# Shaping a nanobody interface against a HicB-like antitoxin

The target was a protein containing a HicB-like antitoxin domain, from the cyanobacterial order Chroococcales; the sequence used may be just one domain of it. The site comprised neighbouring strands, their adjoining loops and parts of nearby helices.

Target sequence: MPTLPIFFFNMITYIATIHKDKDSDYGVQFYDFPGCISAGESIEEAKMMAKEALIGHINLMVTDGDVIPTPSTLESILKDKDYQDAVAFTTVEISEAILTNENLYVKNM

The binder was a 126-residue nanobody (VHH), which faced this site with its three variable loops, CDR1, CDR2 and CDR3.

Starting sequence: QVQLQESGGGLVMTGGSLRLSCAVSGRTGSVLAVAWFRQAPGKEREFVSGMYRFGGKTYSADSVKDRFTISRDKTKNTVYLQMNSLKPEDTAVYYCAAFAGSRTFFEPGPGDYDYWGQGTQVTVSS

Co-folded model of the target and the binder:
Amino acid sequence: MPTLPIFFFNMITYIATIHKDKDSDYGVQFYDFPGCISAGESIEEAKMMAKEALIGHINLMVTDGDVIPTPSTLESILKDKDYQDAVAFTTVEISEAILTNENLYVKNM
Amino acid sequence: QVQLQESGGGLVMTGGSLRLSCAVSGRTGSVLAVAWFRQAPGKEREFVSGMYRFGGKTYSADSVKDRFTISRDKTKNTVYLQMNSLKPEDTAVYYCAAFAGSRTFFEPGPGDYDYWGQGTQVTVSS
Repeated sequence: MPTLPIFFFNMITYIATIHKDKDSDYGVQFYDFPGCISAGESIEEAKMMAKEALIGHINLMVTDGDVIPTPSTLESILKDKDYQDAVAFTTVEISEAILTNENLYVKNM
Repeated sequence: QVQLQESGGGLVMTGGSLRLSCAVSGRTGSVLAVAWFRQAPGKEREFVSGMYRFGGKTYSADSVKDRFTISRDKTKNTVYLQMNSLKPEDTAVYYCAAFAGSRTFFEPGPGDYDYWGQGTQVTVSS
């Protein structure tokens, strides 16, 4: 069985920060993925949209051959002034399989 | 449901400066990012500079990052593009665009933005 293992059982967890000003919806950012943003009209919706945004962002990075960063800790994220005003945080778990171009082996199984 | 109106374009000499404005109105609470694009005759629309509503970060194309600065006046719902040291190759129609959380993106291409202004002409003469 040379190359058919399923990679999705190893999970990597990234932190999404959720932000709001008095005039905005809930905006989602990822410290480890600048430019990966989304929004929700509630914190619950923003949490759901955070996972969609991250998966899509990582798929594009993999397609482009970009290096996927290792997750930062919440402690290190909160040292950055740009993230200290977050109103909520959520974790987003993704499968290590999404980090490679081996998805065709996973789908064929 | 979001409207964008550019202003501040015009004719300027090489080495000069202009400040473009983008007034954002309508359902502005949903806007998470604003960017400037430009399109010269016969060329594809290209990213110039953008900023996110949250966090302090801005992004600019390499060709302009030491000459152009994007900023925002929160009290006026207005985004600015300060263009310094202008060159003839900066001649283009400049568009502002807004992202309102309808899709994910990590690098700004034109297809990632939901709302567009009509554009303002910038012409840099030698």

Binding was never measured, and every structure and outcome here is a computed prediction. Numbering runs sequentially along each chain, without an antibody scheme. In each trial a script made swaps in the running best, initially the starting design. Target residues are labelled as such, and all others belong to the binder.

## The binder's loops across the target's strands

Trial 1 made Leu32→Tyr + Phe99→Trp + Gly101→Ile. Leu32, in CDR1, had packed against target Ser38 and Ala39. In CDR3, Phe99 lay on target Ile37 and Gly101 grazed target Ala39. This variant underperformed the running best in predicted binding. Tyr32 packed on target Gly27 and Ala39 and hydrogen-bonded to the target Asp25 backbone, Trp99 covered target Ile37 and Ser38, and Ile101 found no steady partner. Three enlargements may have crowded the strand.

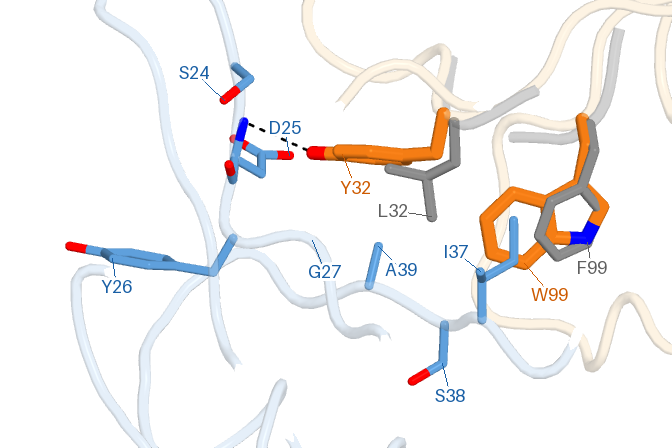
Leu32→Tyr + Phe99→Trp near target Asp25, Gly27 and Ile37 to Ala39, with old side chains gray, new ones orange and target residues blue. The close-ups each come from a single predicted structure, whose polar contacts are dashed; some don't hold up in repeat predictions, and the text doesn't count them.

Trial 2 paired Leu32→Tyr + Arg53→Lys. Leu32 again began on target Ser38 and Ala39, while Arg53, in CDR2, had a salt bridge to target Asp21 and rested on target Ser24. The predicted interaction became much weaker, and the binder could not be placed reliably. Since Tyr32 had allowed a pose before, suspicion fell on lysine, which keeps the charge but lacks arginine's broad hydrogen-bonding group.

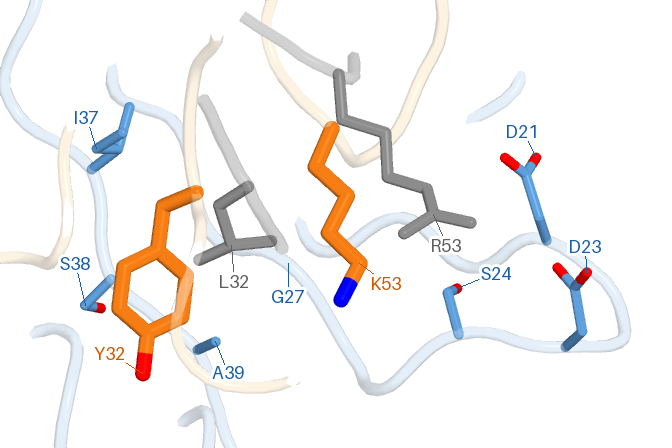
Leu32→Tyr + Arg53→Lys near target Asp21, Ser24, Ser38 and Ala39.

Trial 3 introduced Gly29→Arg + Tyr52→Arg. Gly29, in CDR1, had shared a backbone hydrogen bond with target Asp25, and Tyr52, in CDR2, had packed on target Gly35 and Ile37. The prediction was that the pair strengthened binding, and it became the running best. Arg29 kept the backbone bond, added a salt bridge to target Asp25 and touched target Ser24. Arg52 packed on target Gln29 and Ile37 and hydrogen-bonded to target Tyr83 and the target Pro34 backbone. Long, positive side chains plausibly suited this polar, partly acidic surface.

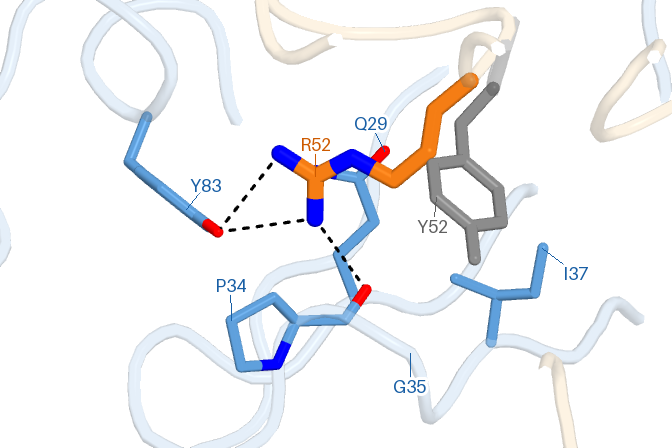
Tyr52→Arg among target Gln29, Pro34, Gly35, Ile37 and Tyr83.

## CDR2 and the target's acidic loop

Trial 4 combined Arg53→Trp + Gly56→Arg + Phe106→Lys. Besides its earlier contacts, Arg53 now bonded to the target Asp23 backbone. The Gly56 backbone bonded to target Asp82, and Phe106, in CDR3, lay on target Gly35 and Ile37. With these swaps, predicted affinity fell steeply and no credible pose emerged. Removing a salt bridge or putting charge on a nonpolar patch could each have been responsible.

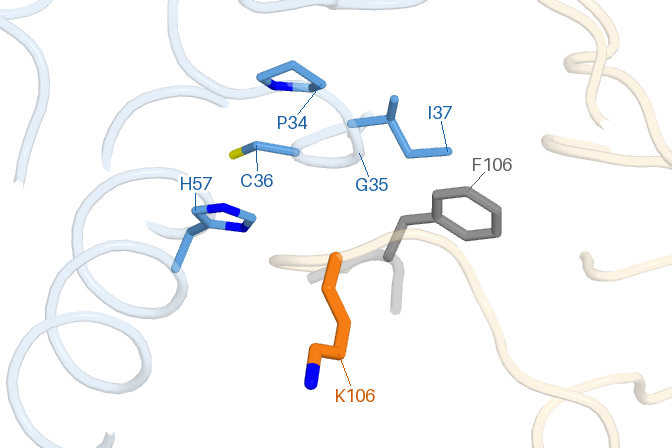
Phe106→Lys beside target Pro34, Gly35, Ile37 and His57.

Trial 5 made Leu32→Asn + Arg53→Tyr + Phe106→Thr. Leu32 and Phe106 had covered the target's surface from Gly35 to Ala39, and Arg53 had paired with target Asp21. This binder fell far short of the running best in predicted binding, and its position was unresolved. The likely costs were less hydrophobic packing and the lost charge pair.

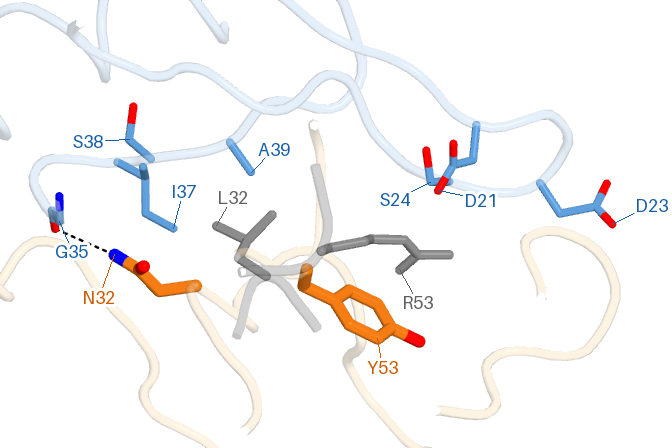
Leu32→Asn + Arg53→Tyr near target Asp21, Asp23, Ser38 and Ala39.

Trial 6 tested Ser30→Ala + Phe54→Asn. Ser30, in CDR1, had only brushed target Asp25, whereas Phe54, in CDR2, nestled against target His19, Lys20, Asp21 and Gly27. The modelled interaction was far weaker, with no dependable pose. Losing the ring seemed the likelier cause, because a small amide cannot cover the same surface.

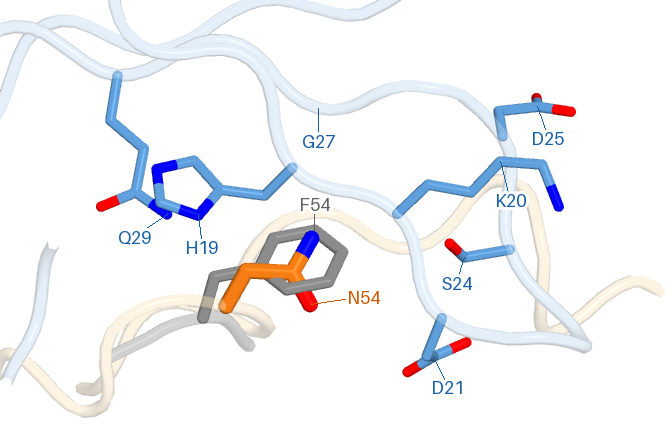
Phe54→Asn against target His19, Lys20, Asp21 and Gly27.

Trial 7 made Arg52→Tyr + Phe105→Ile. Arg52 had contacted target Gln29, Pro34, Ile37 and Tyr83, and Phe105, in CDR3, had touched target Leu60. Predicted binding was essentially unchanged, so the running best stayed. Tyr52 packed on target Gly35 and Ile37 and bonded to the former's backbone, while Ile105 met target Gly56 and Leu60. Arg52 therefore looked replaceable, unless Ile105 had masked its loss.

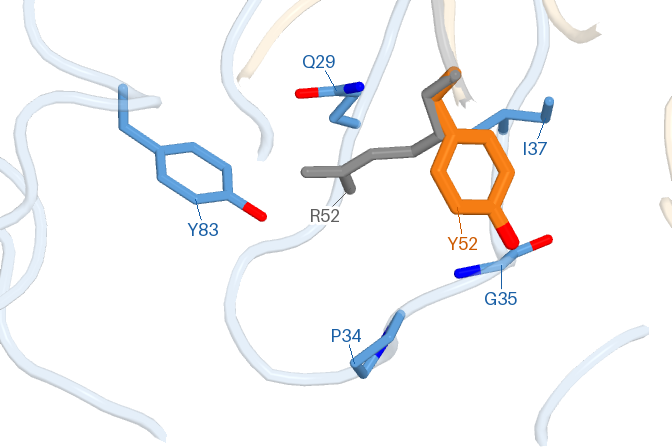
Arg52→Tyr among target Gln29, Pro34, Gly35, Ile37 and Tyr83.

Trial 8 combined Arg53→Tyr + Phe54→Tyr + Thr104→Asn. The first two positions had engaged the target loop around Asp21, and Thr104, in CDR3, had packed on target Glu52 and Ala53. Computed affinity dropped sharply, and the complex had no well-defined arrangement. Once again, the missing Arg53 salt bridge was a plausible contributor.

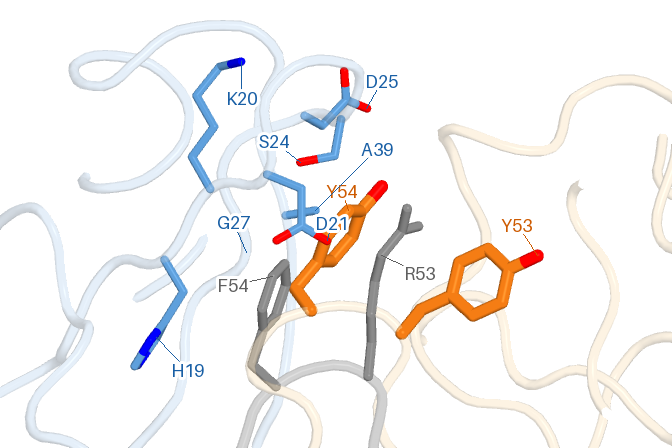
Arg53→Tyr + Phe54→Tyr near target His19, Lys20, Asp21 and Ser24.

Trial 9 paired Phe54→Tyr + Gly55→Asn. Phe54 had sat against target His19 to Asp21 and Gly27, and Gly55 had skimmed target Asp82. The variant was predicted to bind far less well than the running best. Tyr54 gained hydrogen bonds to target Ser24 and the target Asp25 backbone, and Asn55 bonded to target Gln29. However, Arg52 lost target Gln29 and Tyr83, and Gly56 lost target Asp82. The new bonds apparently came at the expense of neighbouring contacts.

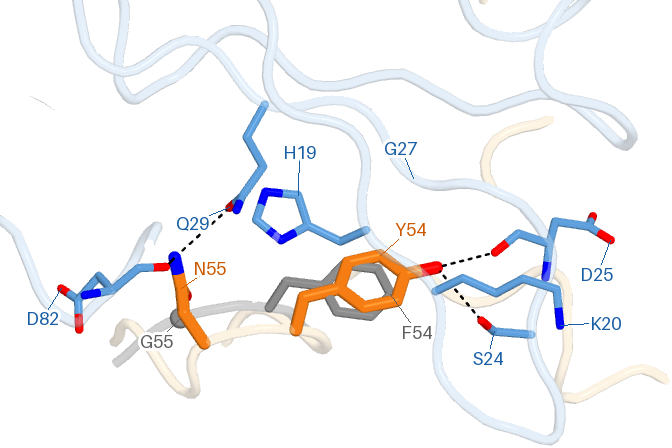
Phe54→Tyr + Gly55→Asn near target His19, Ser24, Asp25, Gln29 and Asp82.

## The strand at target Ile37 to Ala39 and its surroundings

Trial 10 made Leu32→Met + Gly101→Ala. Leu32 had packed on target Ser38 and Ala39, and Gly101 had no lasting contact. The predicted interaction grew stronger, and this became the running best. Met32 reached target Asp25, Gly27 and Ala39, while Ala101 settled on target Ser38 and Ala39, although Phe54 left target Gly27. A flexible chain and an added methyl group seemed to fill the space without crowding it.

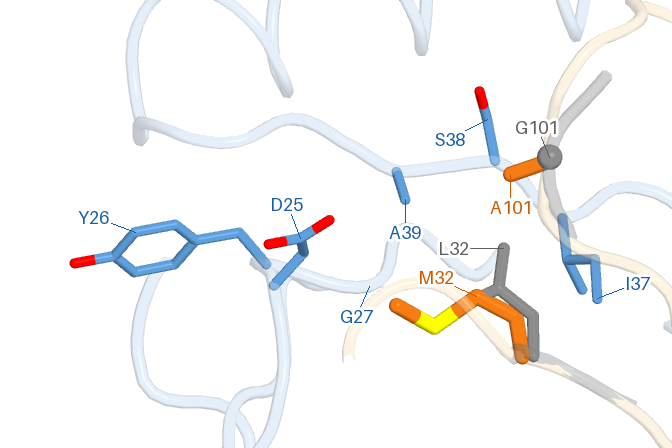
Leu32→Met + Gly101→Ala over target Asp25, Gly27, Ser38 and Ala39.

Trial 11 made Met32→Leu + Glu107→Ala. Met32 had spanned target Asp25, Gly27 and Ala39, and Glu107, in CDR3, had lightly touched target Gly35 and His57. The pair was expected to weaken binding. Leu32 withdrew to target Ile37 through Ala39, Ala107 had no steady partner, and Arg27 lost its salt bridge to target Asp25. This suggested that methionine's reach was useful, though the second swap left room for doubt.

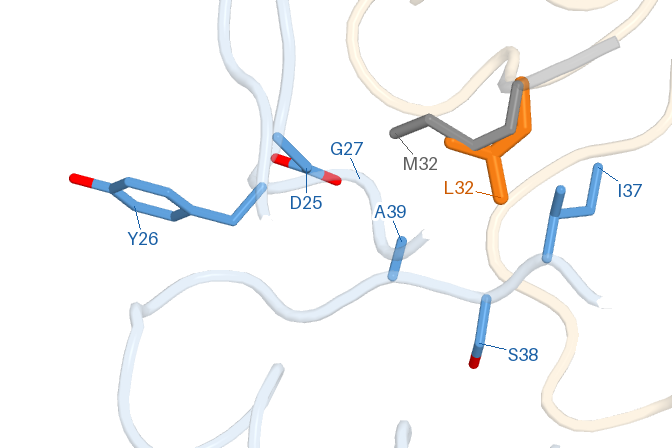
Met32→Leu between target Asp25, Gly27 and Ile37 to Ala39.

Trial 12 tested Lys57→Ser + Thr104→Val. Lys57, in CDR2, had barely met target Asp82, and Thr104 had rested on target Glu52. Predicted affinity was preserved, and the running best stayed. Ser57 bonded to target Asp82 through both backbone and side chain, and Val104 added a backbone bond to target Ala53. These contacts did not explain the lack of a gain.

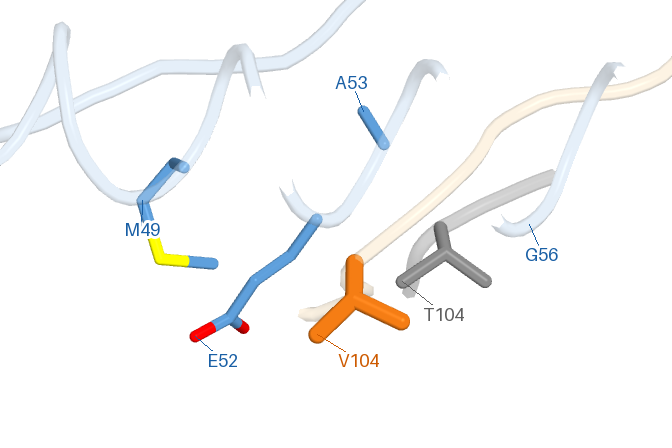
Thr104→Val beside target Glu52 and Ala53.

## CDR2, CDR3 and the rim of the site

Trial 13 combined Arg53→Ile + Gly55→Asn + Phe99→Lys. Arg53 had engaged target Asp21, Asp23 and Ser24, Gly55 had grazed target Asp82, and Phe99 had covered target Ile37. This binder greatly underperformed the running best in the prediction. Asn55 bonded to target Gln29 and Lys99 still touched target Ile37, but Ile53 scarcely reached target Asp21, and CDR1 loosened around target Asp25. A short hydrocarbon was probably a poor partner for the acidic loop.

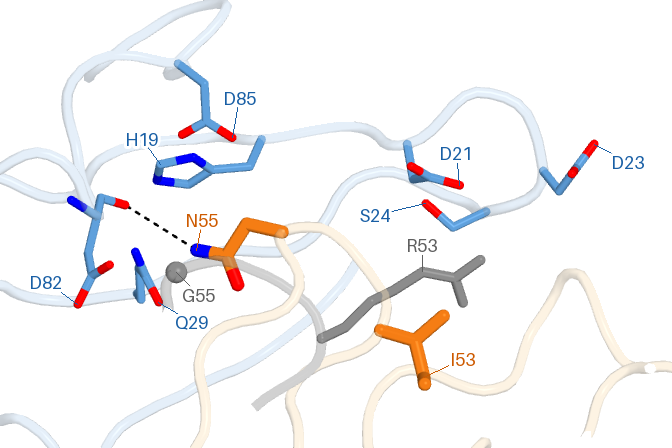
Arg53→Ile + Gly55→Asn near target Asp21, Asp23, Gln29 and Asp82.

Trial 14 made Arg52→Leu + Phe54→Thr + Thr104→His. Arg52 had bonded to target Pro34 and Tyr83, Phe54 had packed on target His19 to Asp21, and Thr104 on target Glu52. The computed interaction became much weaker. The pose shifted, with Leu52 packing without hydrogen bonds, Thr54 holding target His19 and Lys20, and His104 bonding to the target Ile37 backbone. Arg27 lost its salt bridges and Arg29 its backbone bond, suggesting that a smaller CDR2 face had unsettled CDR1.

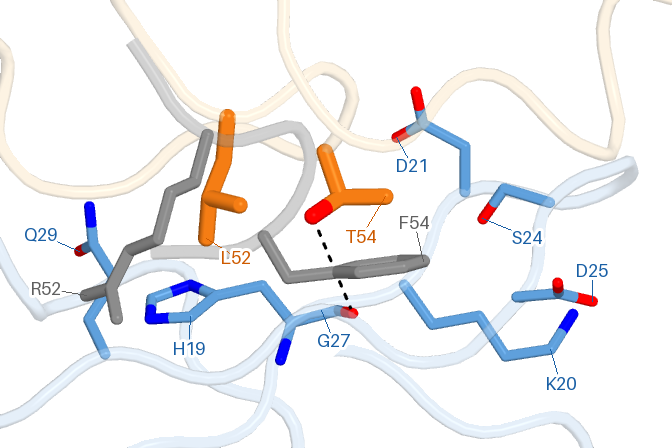
Arg52→Leu + Phe54→Thr near target His19, Lys20 and Gln29, with the old binder laid onto the new pose.

Trial 15 paired Gly55→Arg + Phe106→Tyr. Gly55 had been just within reach of target Asp82, and Phe106 had packed on target Ile37. The prediction was a large loss of binding. In a shifted pose, Arg55 formed a salt bridge with target Asp85, but Tyr106 had no steady contact, Gly56 lost target Asp82 and Ala101 left target Ala39. Either the long side chain or the added hydroxyl may have displaced the binder.

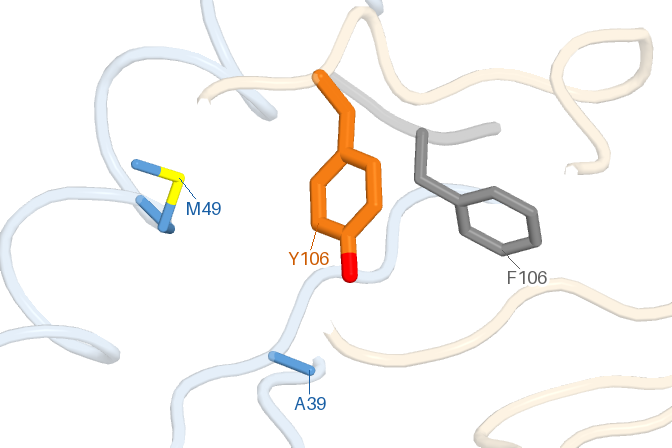
Phe106→Tyr with target Ala39 and Met49, the old binder laid onto the new pose.

Trial 16 tested Arg27→Glu + Pro108→Tyr. Arg27, in CDR1, had salt bridges to target Asp25 and Glu41, and Pro108, in CDR3, lay on target Gly35. Modelled affinity held roughly level, and the swaps were not kept. Glu27 disengaged, while Tyr108 covered target Gly35 and Ile37. Either those salt bridges contributed little or the added packing offset their loss.

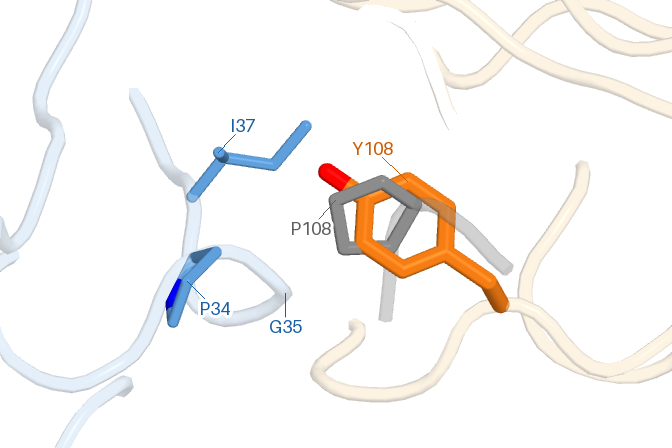
Pro108→Tyr near target Pro34, Gly35 and Ile37, with the old binder laid onto the new pose.

Trial 17 made Met32→Lys + Arg52→Leu. Met32 had touched target Asp25, Gly27 and Ala39, and Arg52 target Gln29, Pro34, Ile37 and Tyr83. The variant trailed the running best by a wide margin in predicted binding. Lys32 lay along target Ile37 to Ala39, Leu52 kept only target Ile37, and Ala101 lost target Ala39. An unpaired charge on the strand and the missing hydrogen bonds at position 52 may both have hurt.

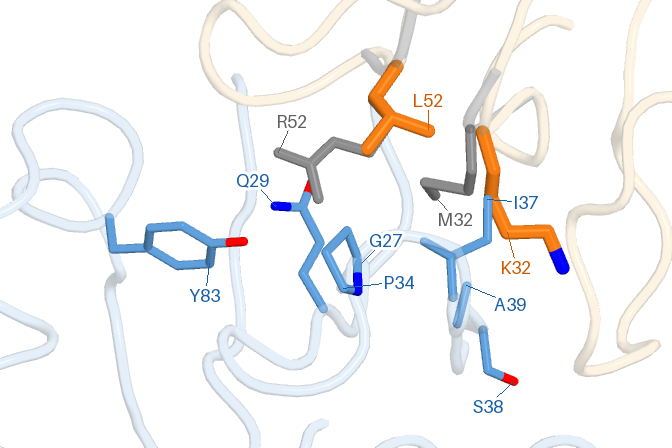
Met32→Lys + Arg52→Leu near target Gln29, Ile37 to Ala39 and Tyr83.

Trial 18 combined Gly56→Ser + Phe105→Leu + Glu107→Asp. The Gly56 backbone had bonded to target Asp82, Phe105 had packed on target Leu60, and Glu107 had brushed target Gly35 and His57. The predicted interaction was stronger, giving a new running best. Ser56 added a side-chain bond to target Asp82, and in a shifted pose Leu105 packed on target Gly35 and bonded to its backbone. Asp107 had no steady partner, and Phe99 left target Ile37. The serine hydroxyl and the resettled CDR3 were both plausible sources of the gain.

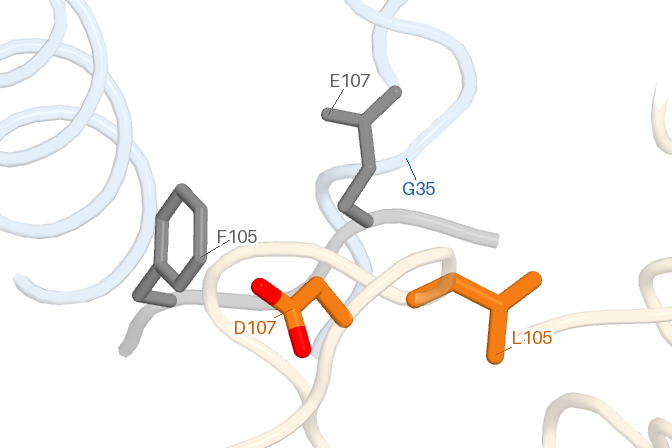
Phe105→Leu + Glu107→Asp with target Gly35, the old binder laid onto the new pose.

## The interface as a whole

That last variant was the overall best. It carried Gly29→Arg + Leu32→Met + Tyr52→Arg + Gly56→Ser + Gly101→Ala + Phe105→Leu + Glu107→Asp and was predicted to bind far better than the start, with a confidently modelled interface.

Final sequence: QVQLQESGGGLVMTGGSLRLSCAVSGRTRSVMAVAWFRQAPGKEREFVSGMRRFGSKTYSADSVKDRFTISRDKTKNTVYLQMNSLKPEDTAVYYCAAFAASRTLFDPGPGDYDYWGQGTQVTVSS

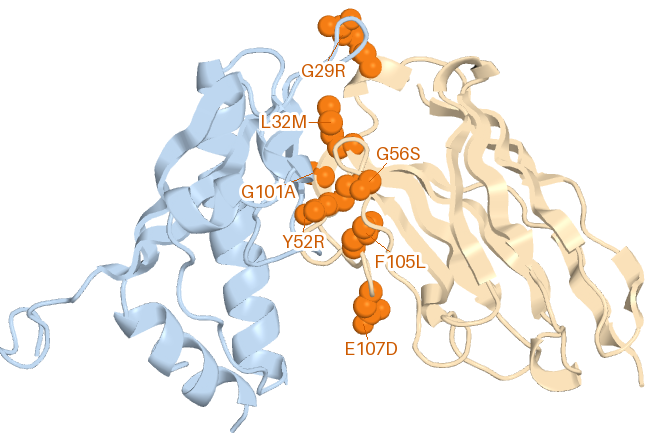
The final complex, with the target pale blue, the binder pale orange and side chains that differ from the start as orange spheres.

Because swaps always came in groups, individual preferences remain inferences. The predictions favored arginines facing the target's acidic loop, with Arg53 at target Asp21 and Arg29 at target Asp25, and the ring of Phe54 against target His19 to Asp21. Along the strands they favored modest nonpolar side chains, Met32 and Ala101, with Leu105 and Phe106 around target Gly35. Position 52 accepted arginine or tyrosine, both able to pack on target Ile37 and form hydrogen bonds, and a small hydroxyl at position 56 suited target Asp82.

The predictions argued against replacing Arg53, Phe54, Gly55 or Phe106, since every variant that did so fared far worse, even with similar residues. They also disfavored leucine at position 52, and bulky, polar or charged residues at position 32. New hydrogen bonds and salt bridges were poor guides to predicted affinity when they disturbed the contacts already in place.